The target is the ribosomal subunit interface protein from Steroidobacteraceae.

Target sequence: MQVQVNHDNRVRLAEDTAERLSKTVEDYLAKFAERITRVEMHLGDLNGGKGGPDKRCMLEARMSNLQPIAVTHHAETVQLAIDGALERLDHAISHAIGKRETH

Starting minibinder: MSVAEQLEALLRDIKNLMYAVKIGGPEADRVVARIRSFAGRDELSDELRQKIRNVVAAMDAWKADPSDDNENELATAVAQARYLAEEEAAQ

Backbone model:
């Protein structure tokens, strides 16, 4: 699968962080590797620094026999937002694959 | 305006739609209004117009109730419309 990481101007990432995040996504979604052709990650910061969940991760998965699926998750840190979005995406893809294969 | 030019305009507007819906204001309102107008453009395929109507319905639902579930539904509708528009633009 191909992974693309994007961030808005409010989210600062170290240069090698995009490669690390791409690897994390590939590893987490490895069980779907034959279905997923592309994942896009979009990172944002809604209202930085005031406590509560102000980091956002949106993941969009493009798949070979299913329509795209997108999820979002908000959390206090970028990594927590990513982890939550990955969990939501796993569940959404698993559900979509299960529905299609039983019908 | 050609189908190709309409698809490029749609893709420009849909790229920023999630942000525009959240911030509001005059510039964001124009992006939202253009997205709504694409559902009525006969030059676009029936399938793409239906995906755009799904985006419009999901925008309205999220605006009325900005829950995480409604945001996810909007994000999925946007992703599906963008994917189809990109496929049609590549033909």
């Amino acid at each position: 699968m191909q992974v693309q990481v994007n961030h808005d101007n409010r989210v600062r990432l170290a240069e090698d962080t995009a490669e690390r995040l791409s690897k994390t996504v590939e590893d987490y979604l490895a069980k779907f590797a034959e279905r997923i052709t592309r994942v896009e990650m979009h990172l944002g910061d809604l209202n930085g620094g005031k406590g509560g969940p102000d980091k956002r991760c949106m993941l969009e998965a493009r798949m070979s026999n299913l329509q795209p699926i997108a999820v979002t998750h908000h959390a206090e840190t970028v990594q927590l937002a990513i982890d939550g979005a990955l969990e939501r995406l796993d569940h959404a893809i698993s559900h979509a694959i299960g529905k299609r294969e039983t019908h | 305006m050609s189908v190709a030019e309409q698809l490029e305009a749609l893709l420009r507007d849909i790229k920023n739609l999630m942000y525009a819906v959240k911030i509001g204001g005059p510039e964001a309102d124009r992006v939202v209004a253009r997205i709504r107008s694409f559902a009525g453009r006969d030059e676009l395929s029936d399938e793409l117009r239906q995906k755009i109507r799904n985006v419009v319905a999901a925008m309205d639902a999220w605006k009325a109730d900005p829950s995480d579930d409604n945001e996810n539904e909007l994000a999925t509708a946007v992703a599906q419309a963008r994917y189809l528009a990109e496929e049609e633009a590549a033909q």

All structures and outcomes here come from comparing computer predictions, and none has been measured.

Is predicted binding gained or reduced with N72T/T76F? Reduced. In the starting design, Asn72 on the binder's helix 4 rests against target Val71 and hydrogen bonds to target Thr72, while binder Thr76 hydrogen bonds to the backbone of target Ala70. The variant has no reliable predicted position on the target. Phenylalanine lacks threonine's hydroxyl, which may matter, but either substitution could be responsible.

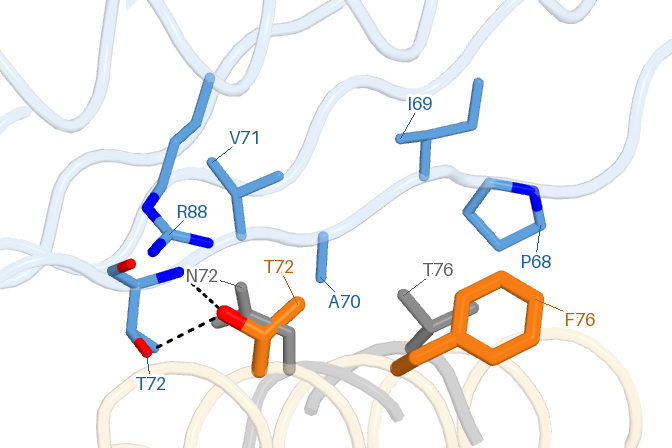
N72T/T76F, with old side chains in gray, new ones in orange and target residues, including Ala70, Val71 and Thr72, in blue. Throughout, dashed lines are the polar contacts of just the one model drawn; only those that persist from model to model count as bonds in the text.

Does A75Y make the modelled association less stable? Yes, it does. Binder Ala75, on helix 4, only grazes target Met58, Ala70 and Thr72, and with tyrosine the placement of the binder becomes uncertain. A large ring may be hard to fit where the helix lies against the target's strands.

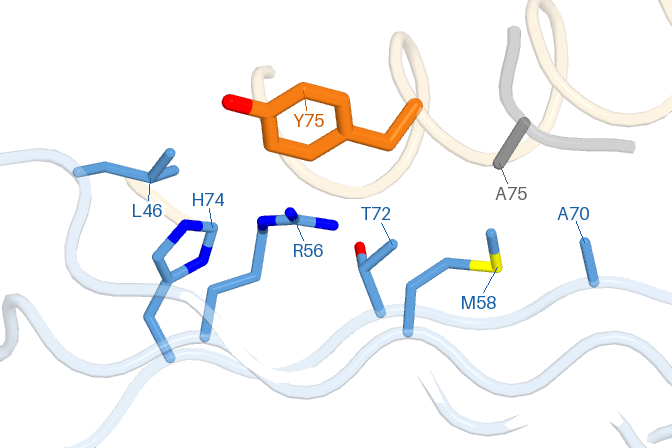
A75Y beside target Met58, Ala70 and Thr72.

Q80M: good idea or bad idea for binding? Bad idea, as predicted binding drops. Gln80, on the binder's helix 4, lies against target Gln67 and Pro68, hydrogen bonding to the former and to the backbone of the latter. Methionine has similar reach but no amide to make those bonds, which may be why no convincing complex emerges.

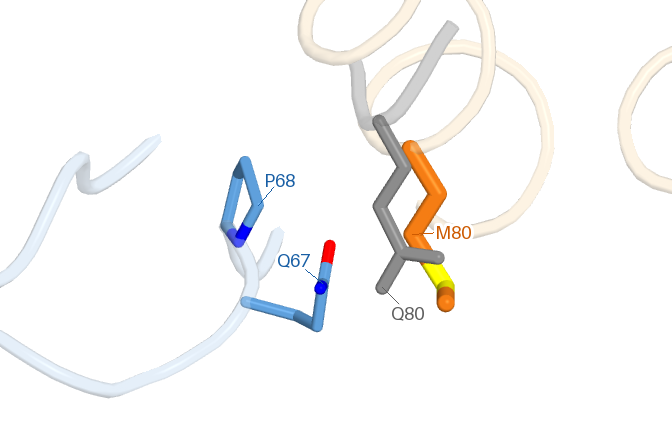
Q80M beside target Gln67 and Pro68.

Should we expect Y83F to leave binding intact, or change it? Leave it intact, by this prediction. Binder Tyr83, further along helix 4, leans on target Arg62 and Pro68, and phenylalanine does the same. The hydroxyl seems dispensable in this setting. With nothing gained, the starting design remains the current lead.

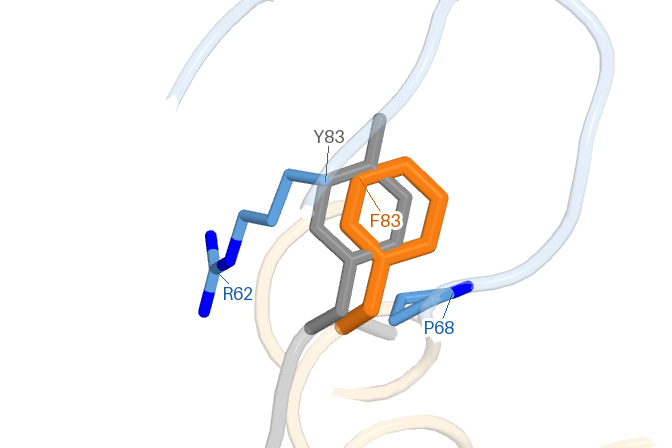
Y83F beside target Arg62 and Pro68.

Does Q80H give better predicted affinity than the current lead has? No, poorer. Where glutamine held target Gln67 and Pro68, histidine leaves the binder without a dependable docking position. Histidine can hydrogen bond too, but its rigid ring probably puts the polar atoms in different places.

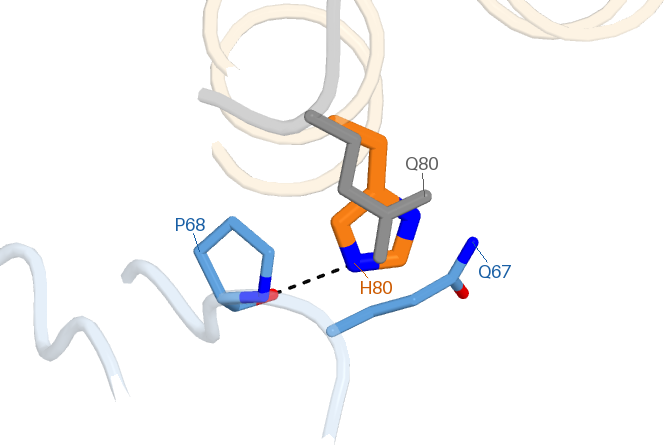
Q80H with target Gln67 and Pro68.

Is computed binding gained or reduced with R30E/Q80N? Reduced, and the arrangement of the complex is uncertain. Binder Arg30, on helix 2, had no consistent contact with the target. Asparagine keeps the amide of binder Gln80 but is a carbon shorter, so it may fall short of target Gln67 and Pro68. The charge reversal at position 30 could also contribute.

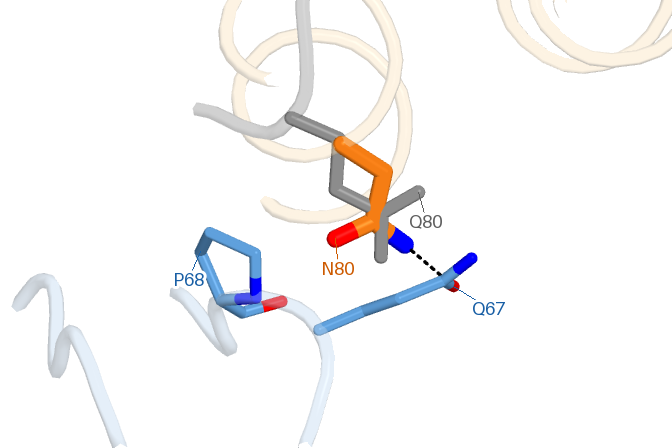
Q80N with target Gln67 and Pro68.

Does T76I/Q80R destabilize the predicted association? Yes, it becomes less stable. Binder Thr76 and Gln80 hydrogen bond to the target backbone at Ala70 and Pro68, respectively. Isoleucine has no hydroxyl, and arginine replaces a neutral amide with a longer, charged group. The variant cannot be placed reliably, and the two effects cannot be separated.

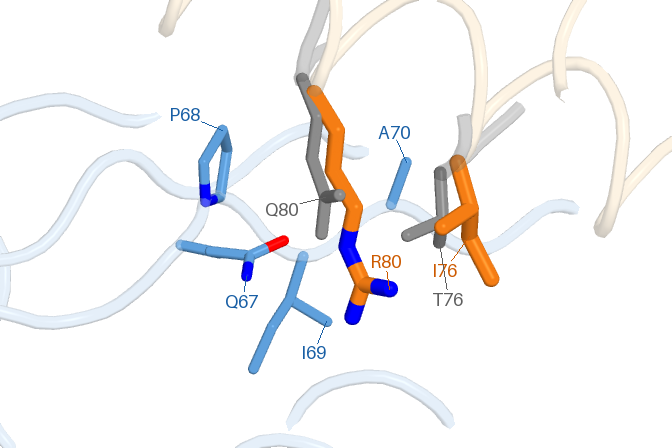
T76I/Q80R along the target stretch from Gln67 to Ala70.

Is Y83I a good or bad idea for binding? Neither, really: predicted binding holds steady. Isoleucine sits against target Arg62 and Pro68 as tyrosine did, suggesting that nonpolar bulk is enough here, with or without a ring. The current lead keeps its tyrosine.

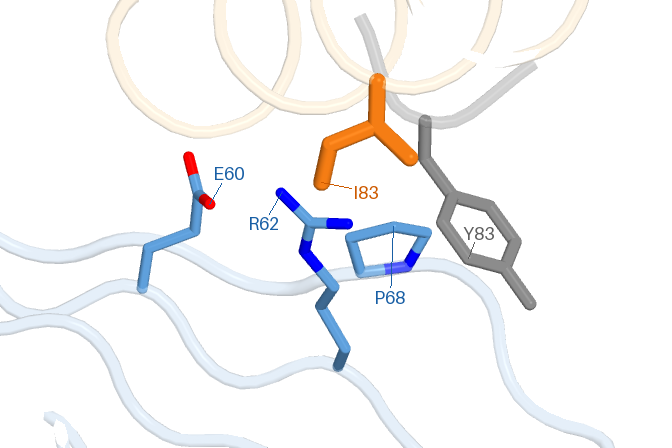
Y83I near target Glu60, Arg62 and Pro68.

Should we expect D68G/E71K to change binding? Yes, the prediction changes for the worse. On the binder's helix 4, Asp68 forms a salt bridge with target Arg88, and Glu71 touches target Thr72. The variant has no well-defined bound position. Glycine removes the bridging charge and may loosen the helix, while lysine brings positive charge toward target Arg56. Either could hurt.

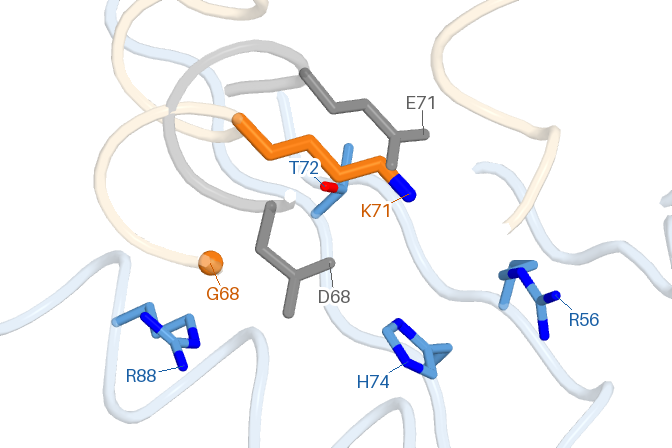
D68G/E71K near target Arg56, Thr72, His74 and Arg88.

Does N72S improve on the predicted affinity of the current lead? Yes, by a wide margin. Serine keeps asparagine's contact with target Val71 and its hydrogen bond to the backbone of target Thr72, giving up the bond to that residue's side chain. Meanwhile binder Asp68 settles against target His73, gaining hydrogen bonds to it and to the backbone of target His74. The smaller side chain probably lets the helix seat better on the strand. This variant becomes the current lead.

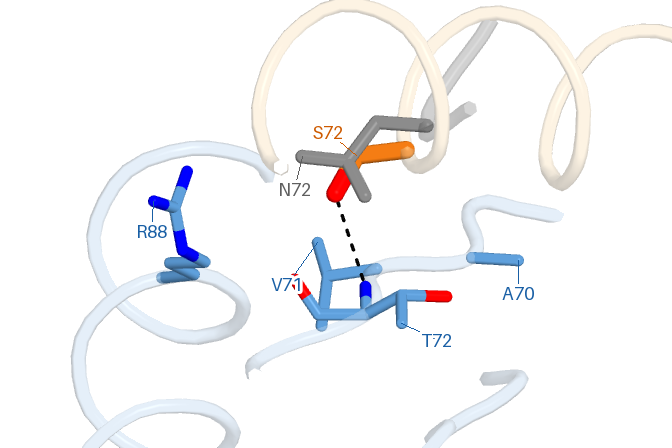
N72S beside target Ala70, Val71, Thr72 and Arg88.

Is modelled binding gained or reduced with D68K? Greatly reduced. Binder Asp68 hydrogen bonds to target His73 and His74 and pairs with target Arg88. Lysine loses those bonds and, though it still touches Arg88, puts like charges together. New hydrogen bonds from binder Met18 and Tyr19 to target Arg56, and from Tyr19 to target His42, evidently do not compensate.

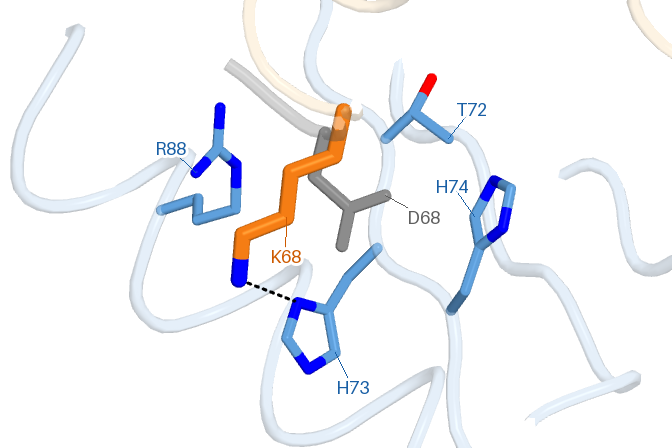
D68K among target His73, His74 and Arg88.

Does E71I/A75Y make the computed association less stable? Yes, much less. Isoleucine still touches target Thr72 but loses the salt bridge that binder Glu71 makes with target Arg56 in the current lead. Tyrosine spreads across target Met58, Ala70 and Thr72, where alanine rested on Ala70, and extra contacts appear elsewhere, so more contact need not help. A75Y alone was unfavorable in the starting design, which makes its bulk a suspect, though the lost bridge may matter too.

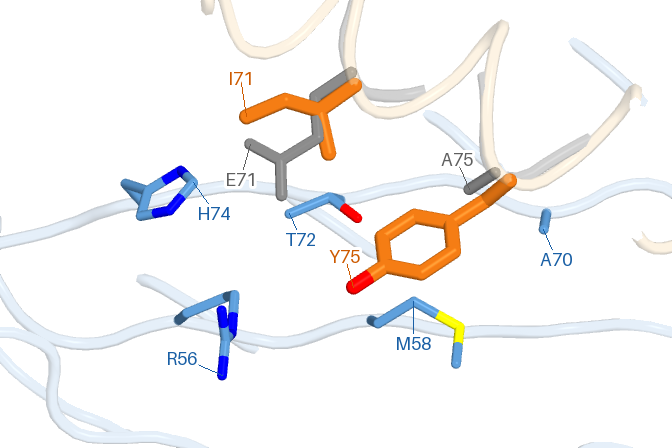
E71I/A75Y facing target Arg56, Met58, Ala70 and Thr72.

How about A79H, good idea or bad? Bad, because predicted binding drops sharply. Binder Ala79, on helix 4, sits against target Glu60. Histidine also reaches target Pro68 and Ala70, but the salt bridge from binder Glu86 to target Arg62 disappears. The ring may be propping that end of the helix away from the target.

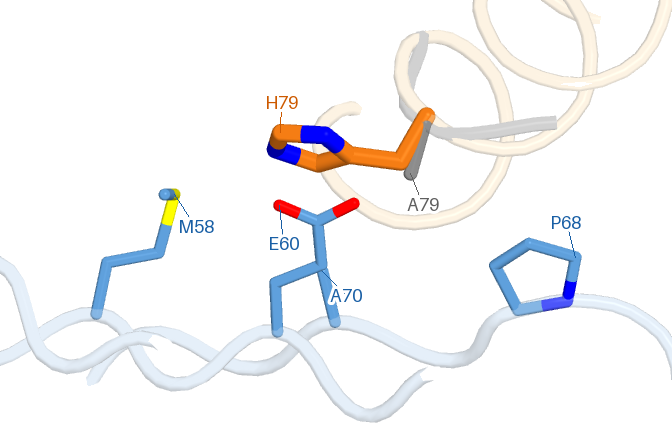
A79H facing target Met58, Glu60, Pro68 and Ala70.

Would we expect Q80S/Y83V to leave binding intact? No, it is predicted to worsen. Serine only brushes target Gln67 and Pro68 and loses glutamine's bond to the Pro68 backbone. Valine keeps tyrosine's contact with Pro68 and adds target Arg62, while binder Ala79 also gains contact with Pro68. Since position 83 tolerated other nonpolar residues, serine is the likelier cause, though this pair cannot prove it.

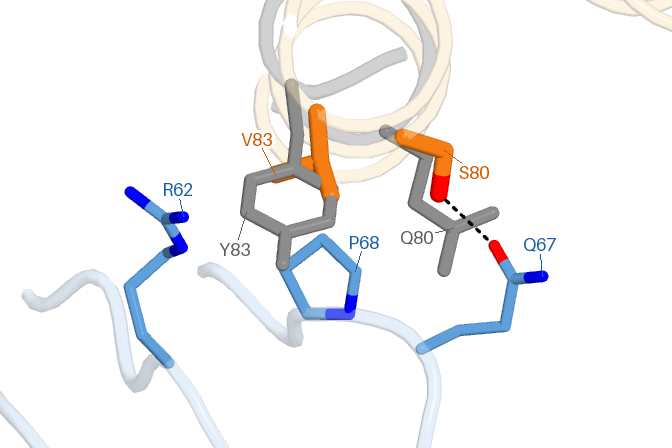
Q80S/Y83V beside target Arg62, Gln67 and Pro68.

Does Q80Y offer better modelled affinity than the current lead? No, far poorer. Tyrosine still lies against target Gln67 and Pro68, but the hydrogen bond to the Pro68 backbone is gone, as is the one from binder Lys51, on helix 3, to Gln67. Packing alone seems unable to replace glutamine's polar fit to this loop.

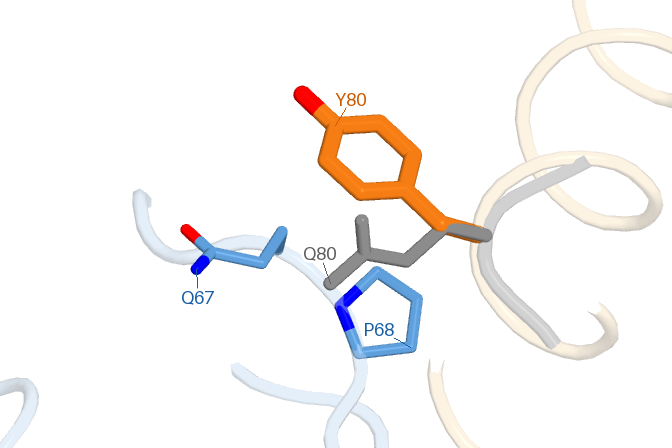
Q80Y next to target Gln67 and Pro68.

Is predicted binding gained or reduced with D68S? Reduced. Serine merely skims target Thr72, His74 and Arg88, without aspartate's salt bridge or its hydrogen bonds to target His73 and His74. Because even a neutral residue falls short, the trouble with lysine was probably more than charge repulsion.

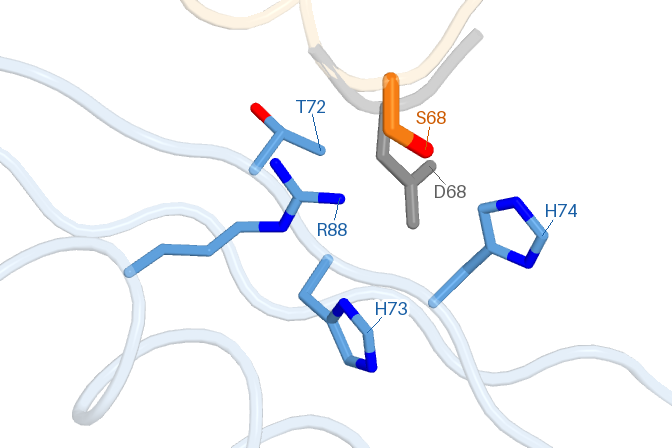
D68S among target Thr72, His73, His74 and Arg88.

Does I14L make the modelled association less stable? No, it becomes more stable. Neither isoleucine nor leucine at this site on the binder's helix 1 keeps a steady contact with the target. Nearby, however, binder Lys15 gains salt bridges to target Glu40 and Glu60, and the backbone of binder Met18 hydrogen bonds to target Arg56. The bridges from binder Glu71 to target Arg56 and binder Arg82 to target Glu60 are lost. Leucine may act indirectly, adjusting how helix 1 sits. It joins N72S in the current lead.

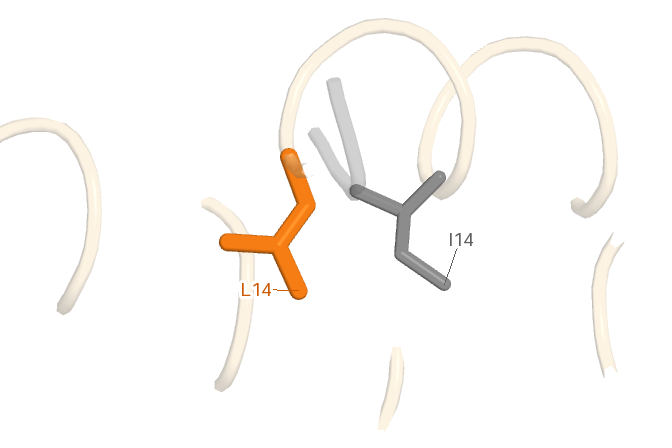
I14L, with no target residue near enough to be drawn.

E8L/V21G: good idea or bad idea for binding? Good idea, as predicted affinity rises. Binder position 8, on helix 1, has no lasting target contact before or after. In a binder loop, Val21 rested on target Leu46, whereas glycine only grazes Leu46 and Arg56.

Elsewhere, binder Arg82 regains its salt bridge to target Glu60, binder Tyr83 hydrogen bonds to that same glutamate, and binder Ala79 meets target Pro68. Binder Lys15 loses its bridge to Glu60, and binder Tyr19 its hydrogen bond to target His42. Leucine's taste for helices or glycine's flexibility might shift the fit, but the local contacts don't explain the gain. Both substitutions are carried forward.

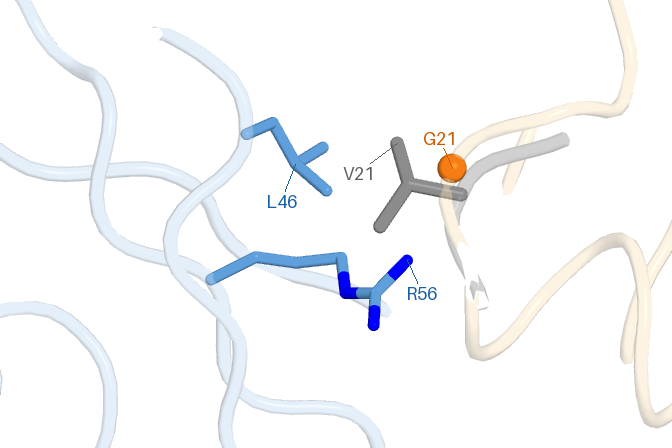
V21G near target Leu46 and Arg56.

The best design in the series carries E8L/I14L/V21G/N72S. It is predicted to bind far better than the starting design, with a confidently modelled interface.

Final sequence: MSVAEQLLALLRDLKNLMYAGKIGGPEADRVVARIRSFAGRDELSDELRQKIRNVVAAMDAWKADPSDDNESELATAVAQARYLAEEEAAQ

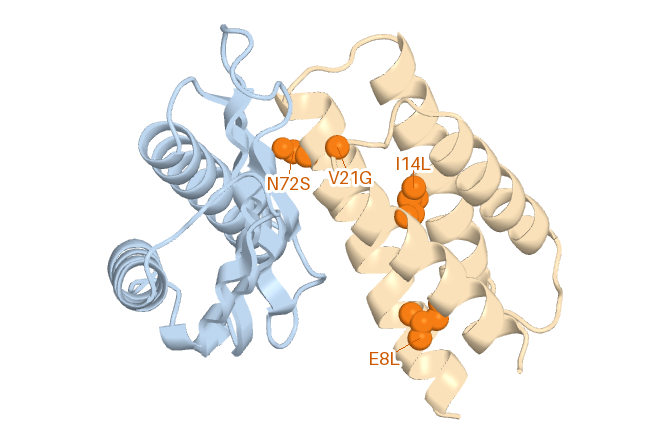
The whole final complex, with the target in pale blue, the binder in pale orange and side chains that differ from the start as orange spheres.

For this target, the predictions favor a helix laid along the stretch from Gln67 to His74, with polar side chains that reach the target's backbone. Binder position 68 prefers aspartate, which engages target His73, His74 and Arg88. Position 72 does best with a small serine bonding to target Thr72, and position 80 with glutamine bonding to target Pro68. Binder Thr76 makes a similar bond to target Ala70, though it was never changed alone. Positions 75 and 79 favor a small alanine, while position 83 accepted tyrosine, phenylalanine or isoleucine in the starting design.

Around that helix, the best model pairs binder Lys15, Asp69 and Arg82 with target Glu40, Arg88 and Glu60, respectively, and rests binder Met18 and Tyr19 on target Met58. The predictions also favor binder Leu14, and Leu8 together with Gly21, despite little direct contact. They argue against rings at positions 75 and 79, removing or reversing the negative charge at 68, and trading away the glutamine at 80.